# Mutating a minibinder against a bacterial glyoxalase-like domain

Target, a bacterial glyoxalase-like domain: MKLTYTILYVNNVTDSVEFYQKAFGIKPRFIHESGDYAEMETGEVILAFCAHNLARNIIKKSYLKASRDQLIGSQISFEPHNLKEAYETALENGAKSVSPPEVKPWGWESAILMDLEGHIVEIAKEIEV

Starting minibinder: SLPEEIAEALKEIGISARMILQVLAAHAAMREEGDDEPITHRFTFMETRRVLDVTIDEDGNILDWDLYEEPN

A model of the two together, with the target as the first chain:
Amino acid sequence: MKLTYTILYVNNVTDSVEFYQKAFGIKPRFIHESGDYAEMETGEVILAFCAHNLARNIIKKSYLKASRDQLIGSQISFEPHNLKEAYETALENGAKSVSPPEVKPWGWESAILMDLEGHIVEIAKEIEV
Amino acid sequence: SLPEEIAEALKEIGISARMILQVLAAHAAMREEGDDEPITHRFTFMETRRVLDVTIDEDGNILDWDLYEEPN
Repeated sequence: MKLTYTILYVNNVTDSVEFYQKAFGIKPRFIHESGDYAEMETGEVILAFCAHNLARNIIKKSYLKASRDQLIGSQISFEPHNLKEAYETALENGAKSVSPPEVKPWGWESAILMDLEGHIVEIAKEIEV
Repeated sequence: SLPEEIAEALKEIGISARMILQVLAAHAAMREEGDDEPITHRFTFMETRRVLDVTIDEDGNILDWDLYEEPN
């Protein structure tokens, strides 16, 4: 079994694509012309955005939407080249801090943010000795 | 088959067709009753500046497709 996709359900796919590009330096791979589905250049596991109407037609069930006012119980994580720089760039481009950069006892530095729509995003990097 | 042909063509440019095919099927299912004209869906690939056009009928069957470089 191999993880191939992580799909965020969003109000506005184009806004999410732009946000992840500006905040985290992640480039789009492609966008559907209707603007309701896009994939990002995230390596082996594909980050994708899917508009709520399209997502409901794919999964055929209702679900709770992400919100900046109330977090939902899922997270994605990225490894930046420079954690503090990535954190500040994300804040400058509209991310909201959940937990500022902190060095953990196991030798990692991490920060937790929420994206434009309230999805939880961690950035983490092992501290080089 | 046309889905397999699309998948092979996209693989040559490093793209998985899996979600593209699912998105096309979902769009066909979202169509209103009595709306039976074929629709062409366009996907734009930013890095390669390629475009995929896929024409589907009201049942989600692929009728035709093209993958080409975006004209200047």

All structures and effects described here are computed rather than measured.

## V23L

What does V23L do to affinity for the target?

Prediction: It lowers it. The binder's V23, in helix 2, rests against target Y37 and L54. With leucine there is no reliable pose, suggesting little room for a longer side chain.

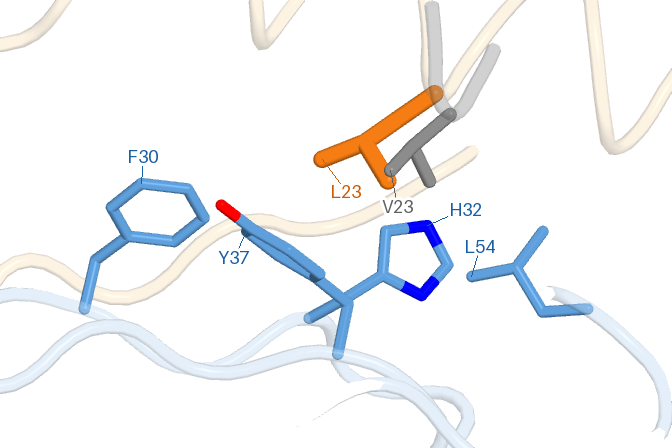
V23L near target Y37 and L54, with the old side chain gray, the new one orange and target residues blue. The close-ups each come from a single predicted structure, whose polar contacts are dashed; only those that persist from model to model count as bonds in the text.

## M46F

What's the binding verdict on M46F?

Prediction: Favorable, with stronger binding. In a binder loop, M46 touches target P28 and forms a backbone hydrogen bond with R29. Phenylalanine keeps both and also lies against R29, F30 and I31, so its broad ring probably covers this patch better. This variant becomes the current lead.

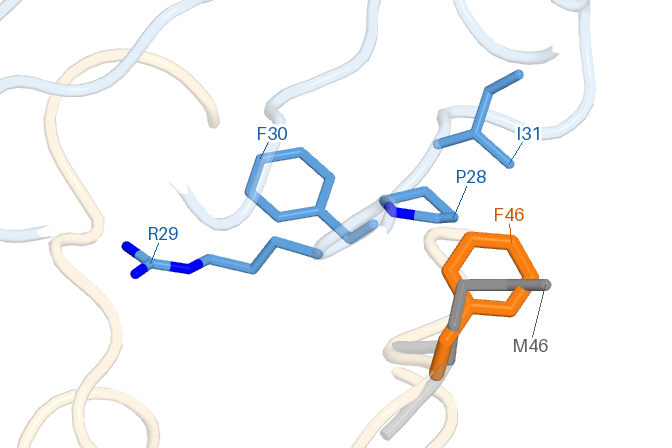
M46F beside target P28, R29, F30 and I31.

## I15L and M19P

How does I15L with M19P compare with the current lead?

Prediction: It probably underperforms badly. The binder's loop residue I15 normally meets target R29 and F30, while M19 in helix 2 meets Y5, I7 and Y37. The variant has no convincing pose, and either mutation could be responsible.

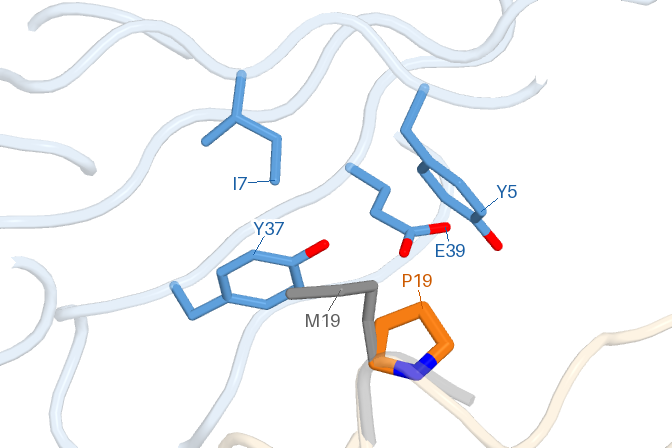
M19P near target Y5, I7 and Y37.

## H27Q, F43S and E47K

Would you expect H27Q, F43S and E47K to help the binder engage?

Prediction: No, they should hinder it severely. Binder H27 hydrogen-bonds to target D36, and F43 in strand 1 covers target F30 and H32. E47K removes a like charge near target E41, yet no dependable pose emerges. Losing the F43 ring is one plausible cause.

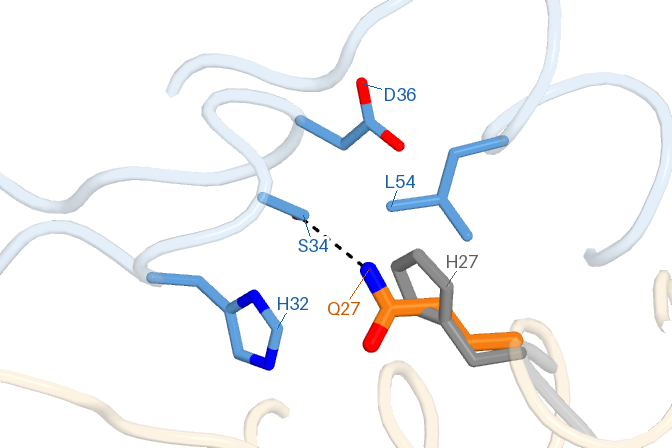
H27Q near target H32, S34 and D36.

## F46I

What happens to affinity with F46I?

Prediction: It falls. Isoleucine keeps the backbone bond to target R29 but packs only against P28, giving up R29, F30 and I31. As with methionine, an aliphatic chain seems a poor substitute for the ring.

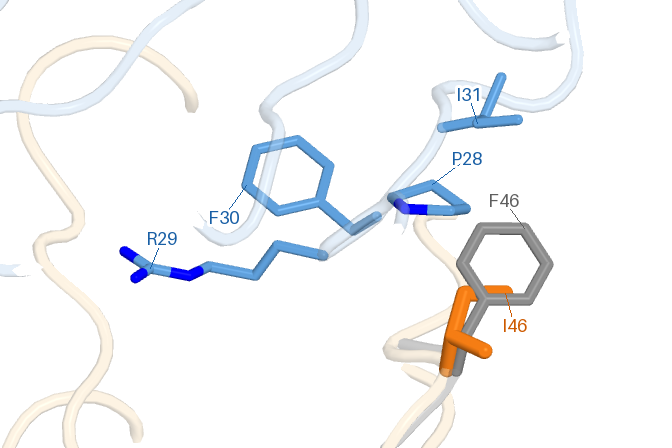
F46I beside target P28, R29, F30 and I31.

## A26Q and T44W

What's the verdict on A26Q with T44W?

Prediction: Indifferent, with no real change in binding. In binder helix 2, Q26 reaches target L54 as well as I58, but binder Q22 loses I58. On strand 1, W44 adds packing against target I31 to the existing backbone bond. Gains and losses may cancel, and the current lead stays.

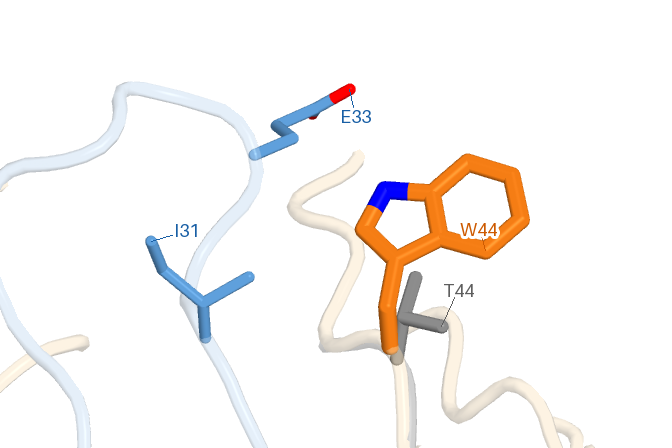
T44W beside target I31 and E33.

## M19P and H41S

How do M19P and H41S fare against the current lead?

Prediction: They probably underperform it. Binder P19 retains target Y5 and Y37 but misses I7, and binder R18 slips off Y5. On strand 1, S41 still hydrogen-bonds to target H32 but no longer packs against it. Thinner packing at either site could explain the drop.

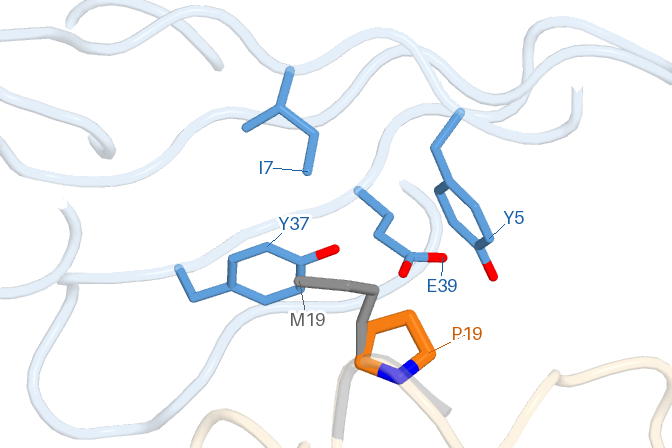
M19P near target Y5, I7 and Y37.

## M19F and A26L

Should M19F and A26L help engagement?

Prediction: No, they should hinder it greatly. Binder F19 keeps methionine's partners, and L26 adds target L54 and N57. Their neighbors shift, though: binder R18 loses target Y5, Q22 loses I58, and V23 trades L54 for H32. The added bulk may unseat helix 2.

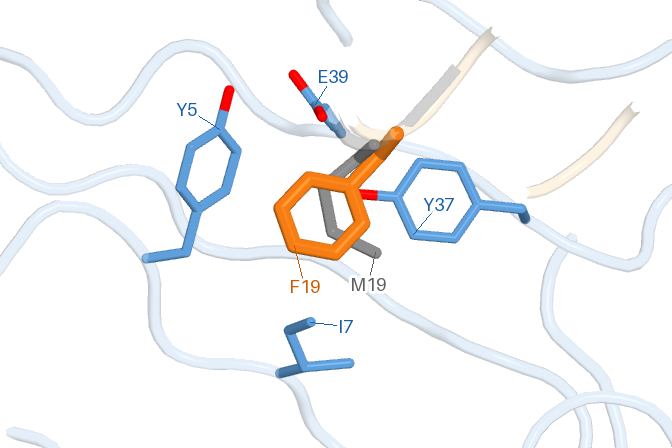
M19F near target Y5, I7 and Y37.

## I15V, V23A and F45L

What do I15V, V23A and F45L do to affinity?

Prediction: They lower it sharply. Each shrinks a hydrophobic binder residue: I15 and F45 against target F30, and V23 against Y37 and L54. No reliable pose remains, perhaps because too much packing goes at once.

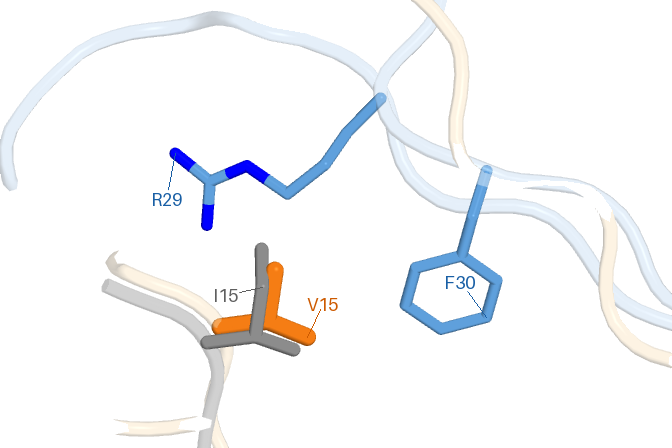
I15V near target R29 and F30.

## I15W, H27I and T44W

What's the binding verdict on I15W, H27I and T44W?

Prediction: Unfavorable, with much weaker binding. Binder W15 swaps target F30 for E41, and I27 cannot hydrogen-bond to target D36 and only grazes H32. Binder W44 gains packing on target I31 and E33. Since T44W appears earlier in a neutral variant, the other mutations are likelier culprits.

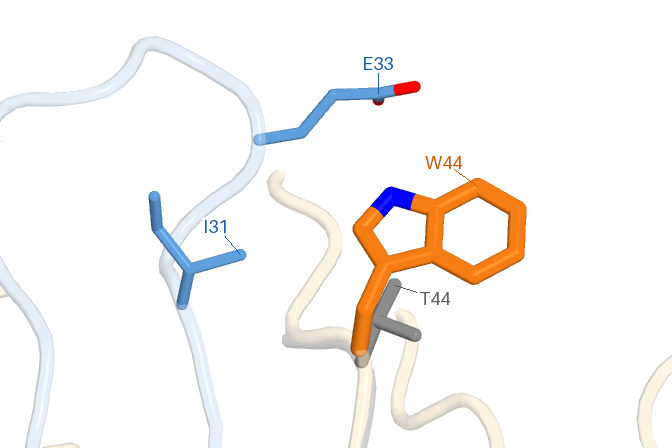
T44W beside target I31 and E33.

## I20M and V23M

How does I20M with V23M measure up to the current lead?

Prediction: It probably falls far short. In helix 2, binder I20 sits on target F30, and V23 on Y37 and L54. With methionines, the model finds no trustworthy pose. This echoes V23L, though I20M may contribute.

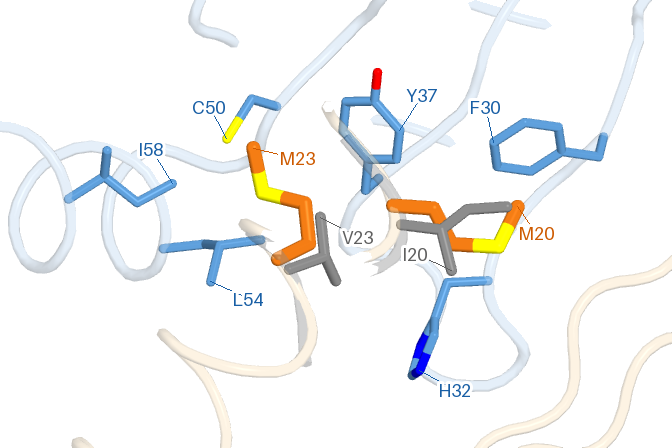
I20M and V23M near target F30, Y37 and L54.

## M19G, H27K and F46Y

Would you expect M19G, H27K and F46Y to help?

Prediction: No, engagement seems unaffected. Binder G19 gives up its packing but makes a backbone hydrogen bond to target Y5. Binder K27 forms a salt bridge with target D36 and a hydrogen bond to S34, while Y46 keeps a ring on P28, F30 and I31. The new polar contacts may offset the missing methionine. The current lead stays.

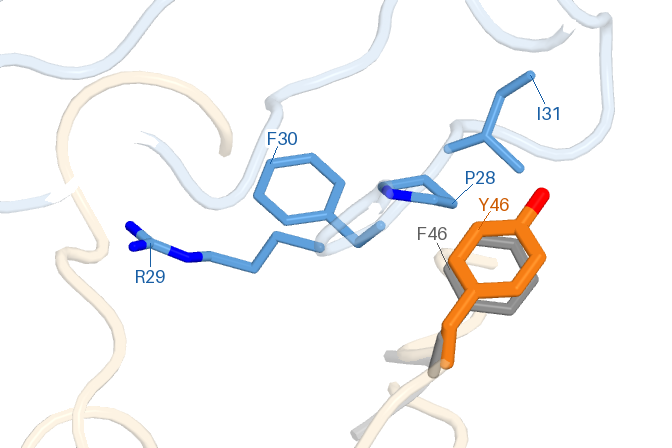
F46Y beside target P28, F30 and I31.

## M30E and F45Y

What do M30E and F45Y do to affinity?

Prediction: They reduce it greatly. Binder M30 in helix 2 lies against target L54 and N57, and F45 against F30. The variant lacks a convincing pose, possibly because a charge or a hydroxyl is costly to bury at these sites.

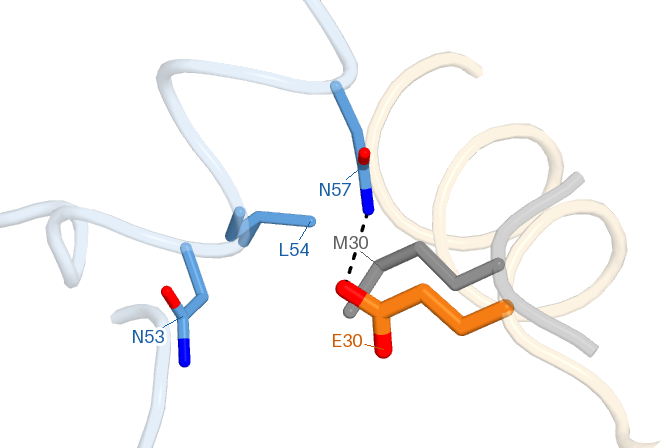
M30E near target N53, L54 and N57.

## A29V and F43M

What's the verdict on A29V with F43M?

Prediction: Unfavorable, with far weaker binding. Binder A29 in helix 2 has no lasting target contact, whereas F43 covers target F30 and H32. Replacing that ring again coincides with an unreliable pose, although valine could also disturb the binder's fold.

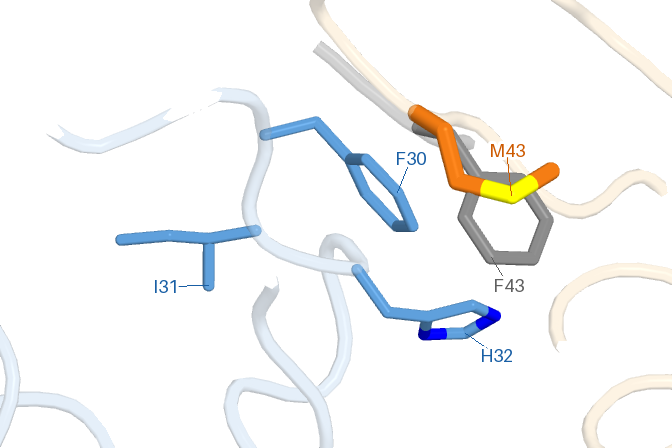
F43M near target F30, I31 and H32.

## S16T and R18K

How do S16T and R18K compare with the current lead?

Prediction: They probably outperform it. In a binder loop, T16 brushes target I46 as well as Y5, which serine already grazes. In helix 2, K18 rests on target Y5 as arginine does. Such small differences do not explain the gain, but this variant becomes the current lead.

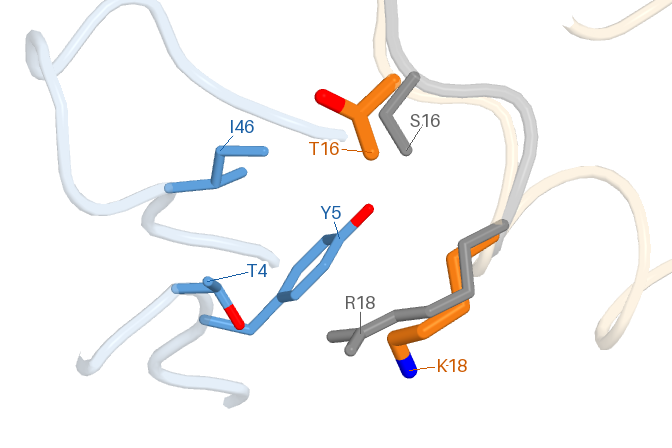
S16T and R18K near target T4, Y5 and I46.

## K18Y, T44V and F46R

Should K18Y, T44V and F46R help the binder engage?

Prediction: No, they should hinder it badly. Binder Y18 stays on target Y5, but V44 loses the backbone bond to I31, and binder R42 loses a hydrogen bond to E33. Binder R46 packs only against target P28. Losing the ring and loosening the strand pairing may both matter.

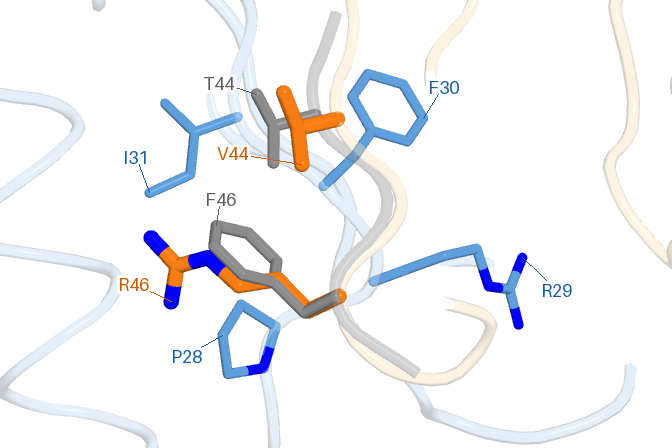
T44V and F46R beside target P28, R29, F30 and I31.

## Q22L, H41N and E70A

What do Q22L, H41N and E70A do to affinity?

Prediction: They raise it. Binder L22 in helix 2 offers target I58 a more hydrophobic partner. Unlike the earlier serine, binder N41 keeps both packing and hydrogen bonding with target H32. The binder's loop position 70 makes no lasting contact before or after. The credit cannot be divided, and all three enter the current lead.

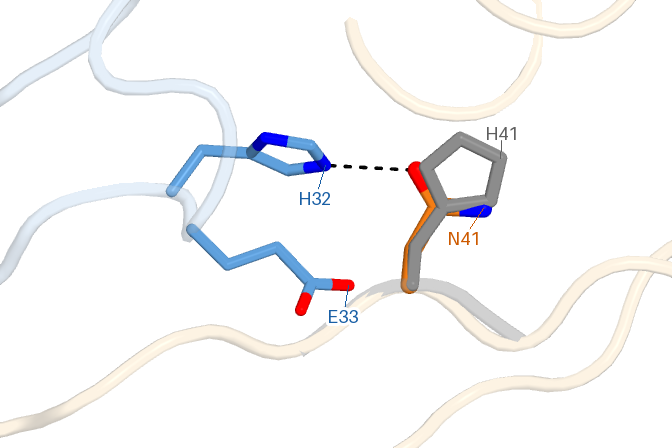
H41N beside target H32 and E33.

## I20L

What's the binding verdict on I20L?

Prediction: Unfavorable, with weaker binding. Binder L20 still meets target F30, and binder M19 even gains a backbone hydrogen bond to target Y5. The contacts do not account for the loss; isoleucine's shape may simply fit better.

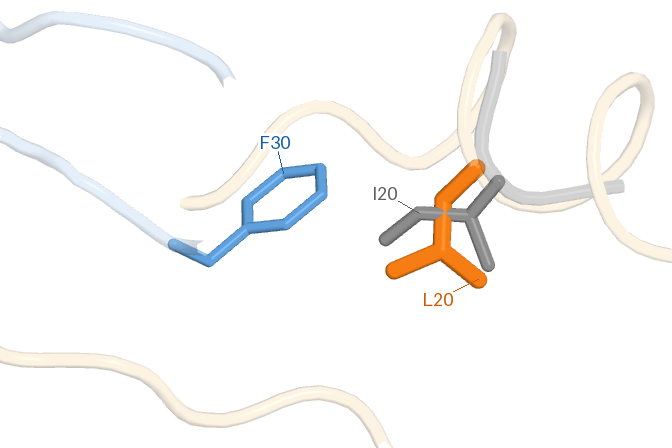
I20L beside target F30.

## T44I and F45V

How does T44I with F45V compare with the current lead?

Prediction: It probably outperforms it. Binder I44 preserves the backbone bond to target I31, while V45 only skims R29 and F30. Less packing is no explanation for a gain, though both new residues favor strands and may steady strand 1. Both are carried forward.

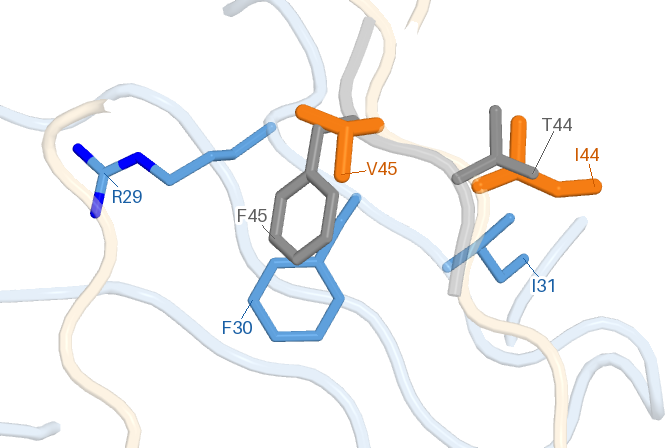
T44I and F45V beside target R29, F30 and I31.

## The final design

The best design carries S16T, R18K, Q22L, H41N, T44I, F45V, M46F and E70A. It has a confidently modelled interface and is predicted to bind far better than the start.

Final sequence: SLPEEIAEALKEIGITAKMILLVLAAHAAMREEGDDEPITNRFIVFETRRVLDVTIDEDGNILDWDLYEAPN

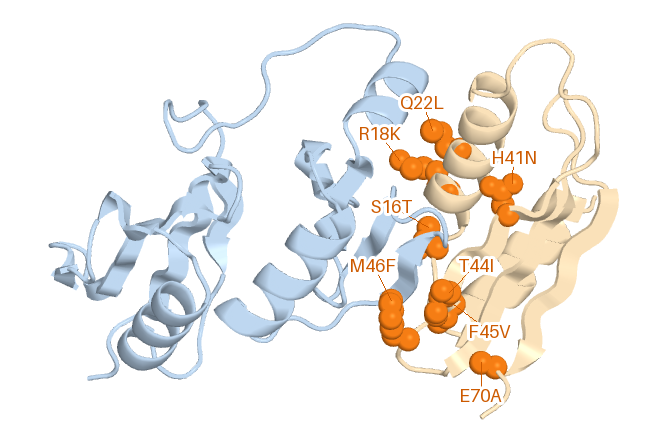
The final complex, with the target pale blue, the binder pale orange and mutated side chains as orange spheres.

## What this target wants

The predictions favor a binder that pairs its backbone with target R29, I31 and E33 through positions 46, 44 and 42. An aromatic ring at binder position 46, covering target P28, F30 and I31, is the best-isolated gain. Binder I15, I20 and F43 surround target F30 and appear worth keeping, whereas position 45 can do without its ring.

Along binder helix 2, the models favor valine at 23 against target Y37 and L54, and accommodate leucine at 22 and alanine at 26 against I58. Methionine at 19 suits target Y5, I7 and Y37, though it is not indispensable. Polar partners seem useful too: histidine or perhaps lysine at binder position 27 for target D36, and asparagine or histidine at 41 for target H32.

The predictions argue against longer side chains at 23, leucine at 20 and losing the ring at 46. On evidence from combined mutations only, they also disfavor replacing F43, proline at 19, glutamate at 30 and enlarging 19 and 26 together.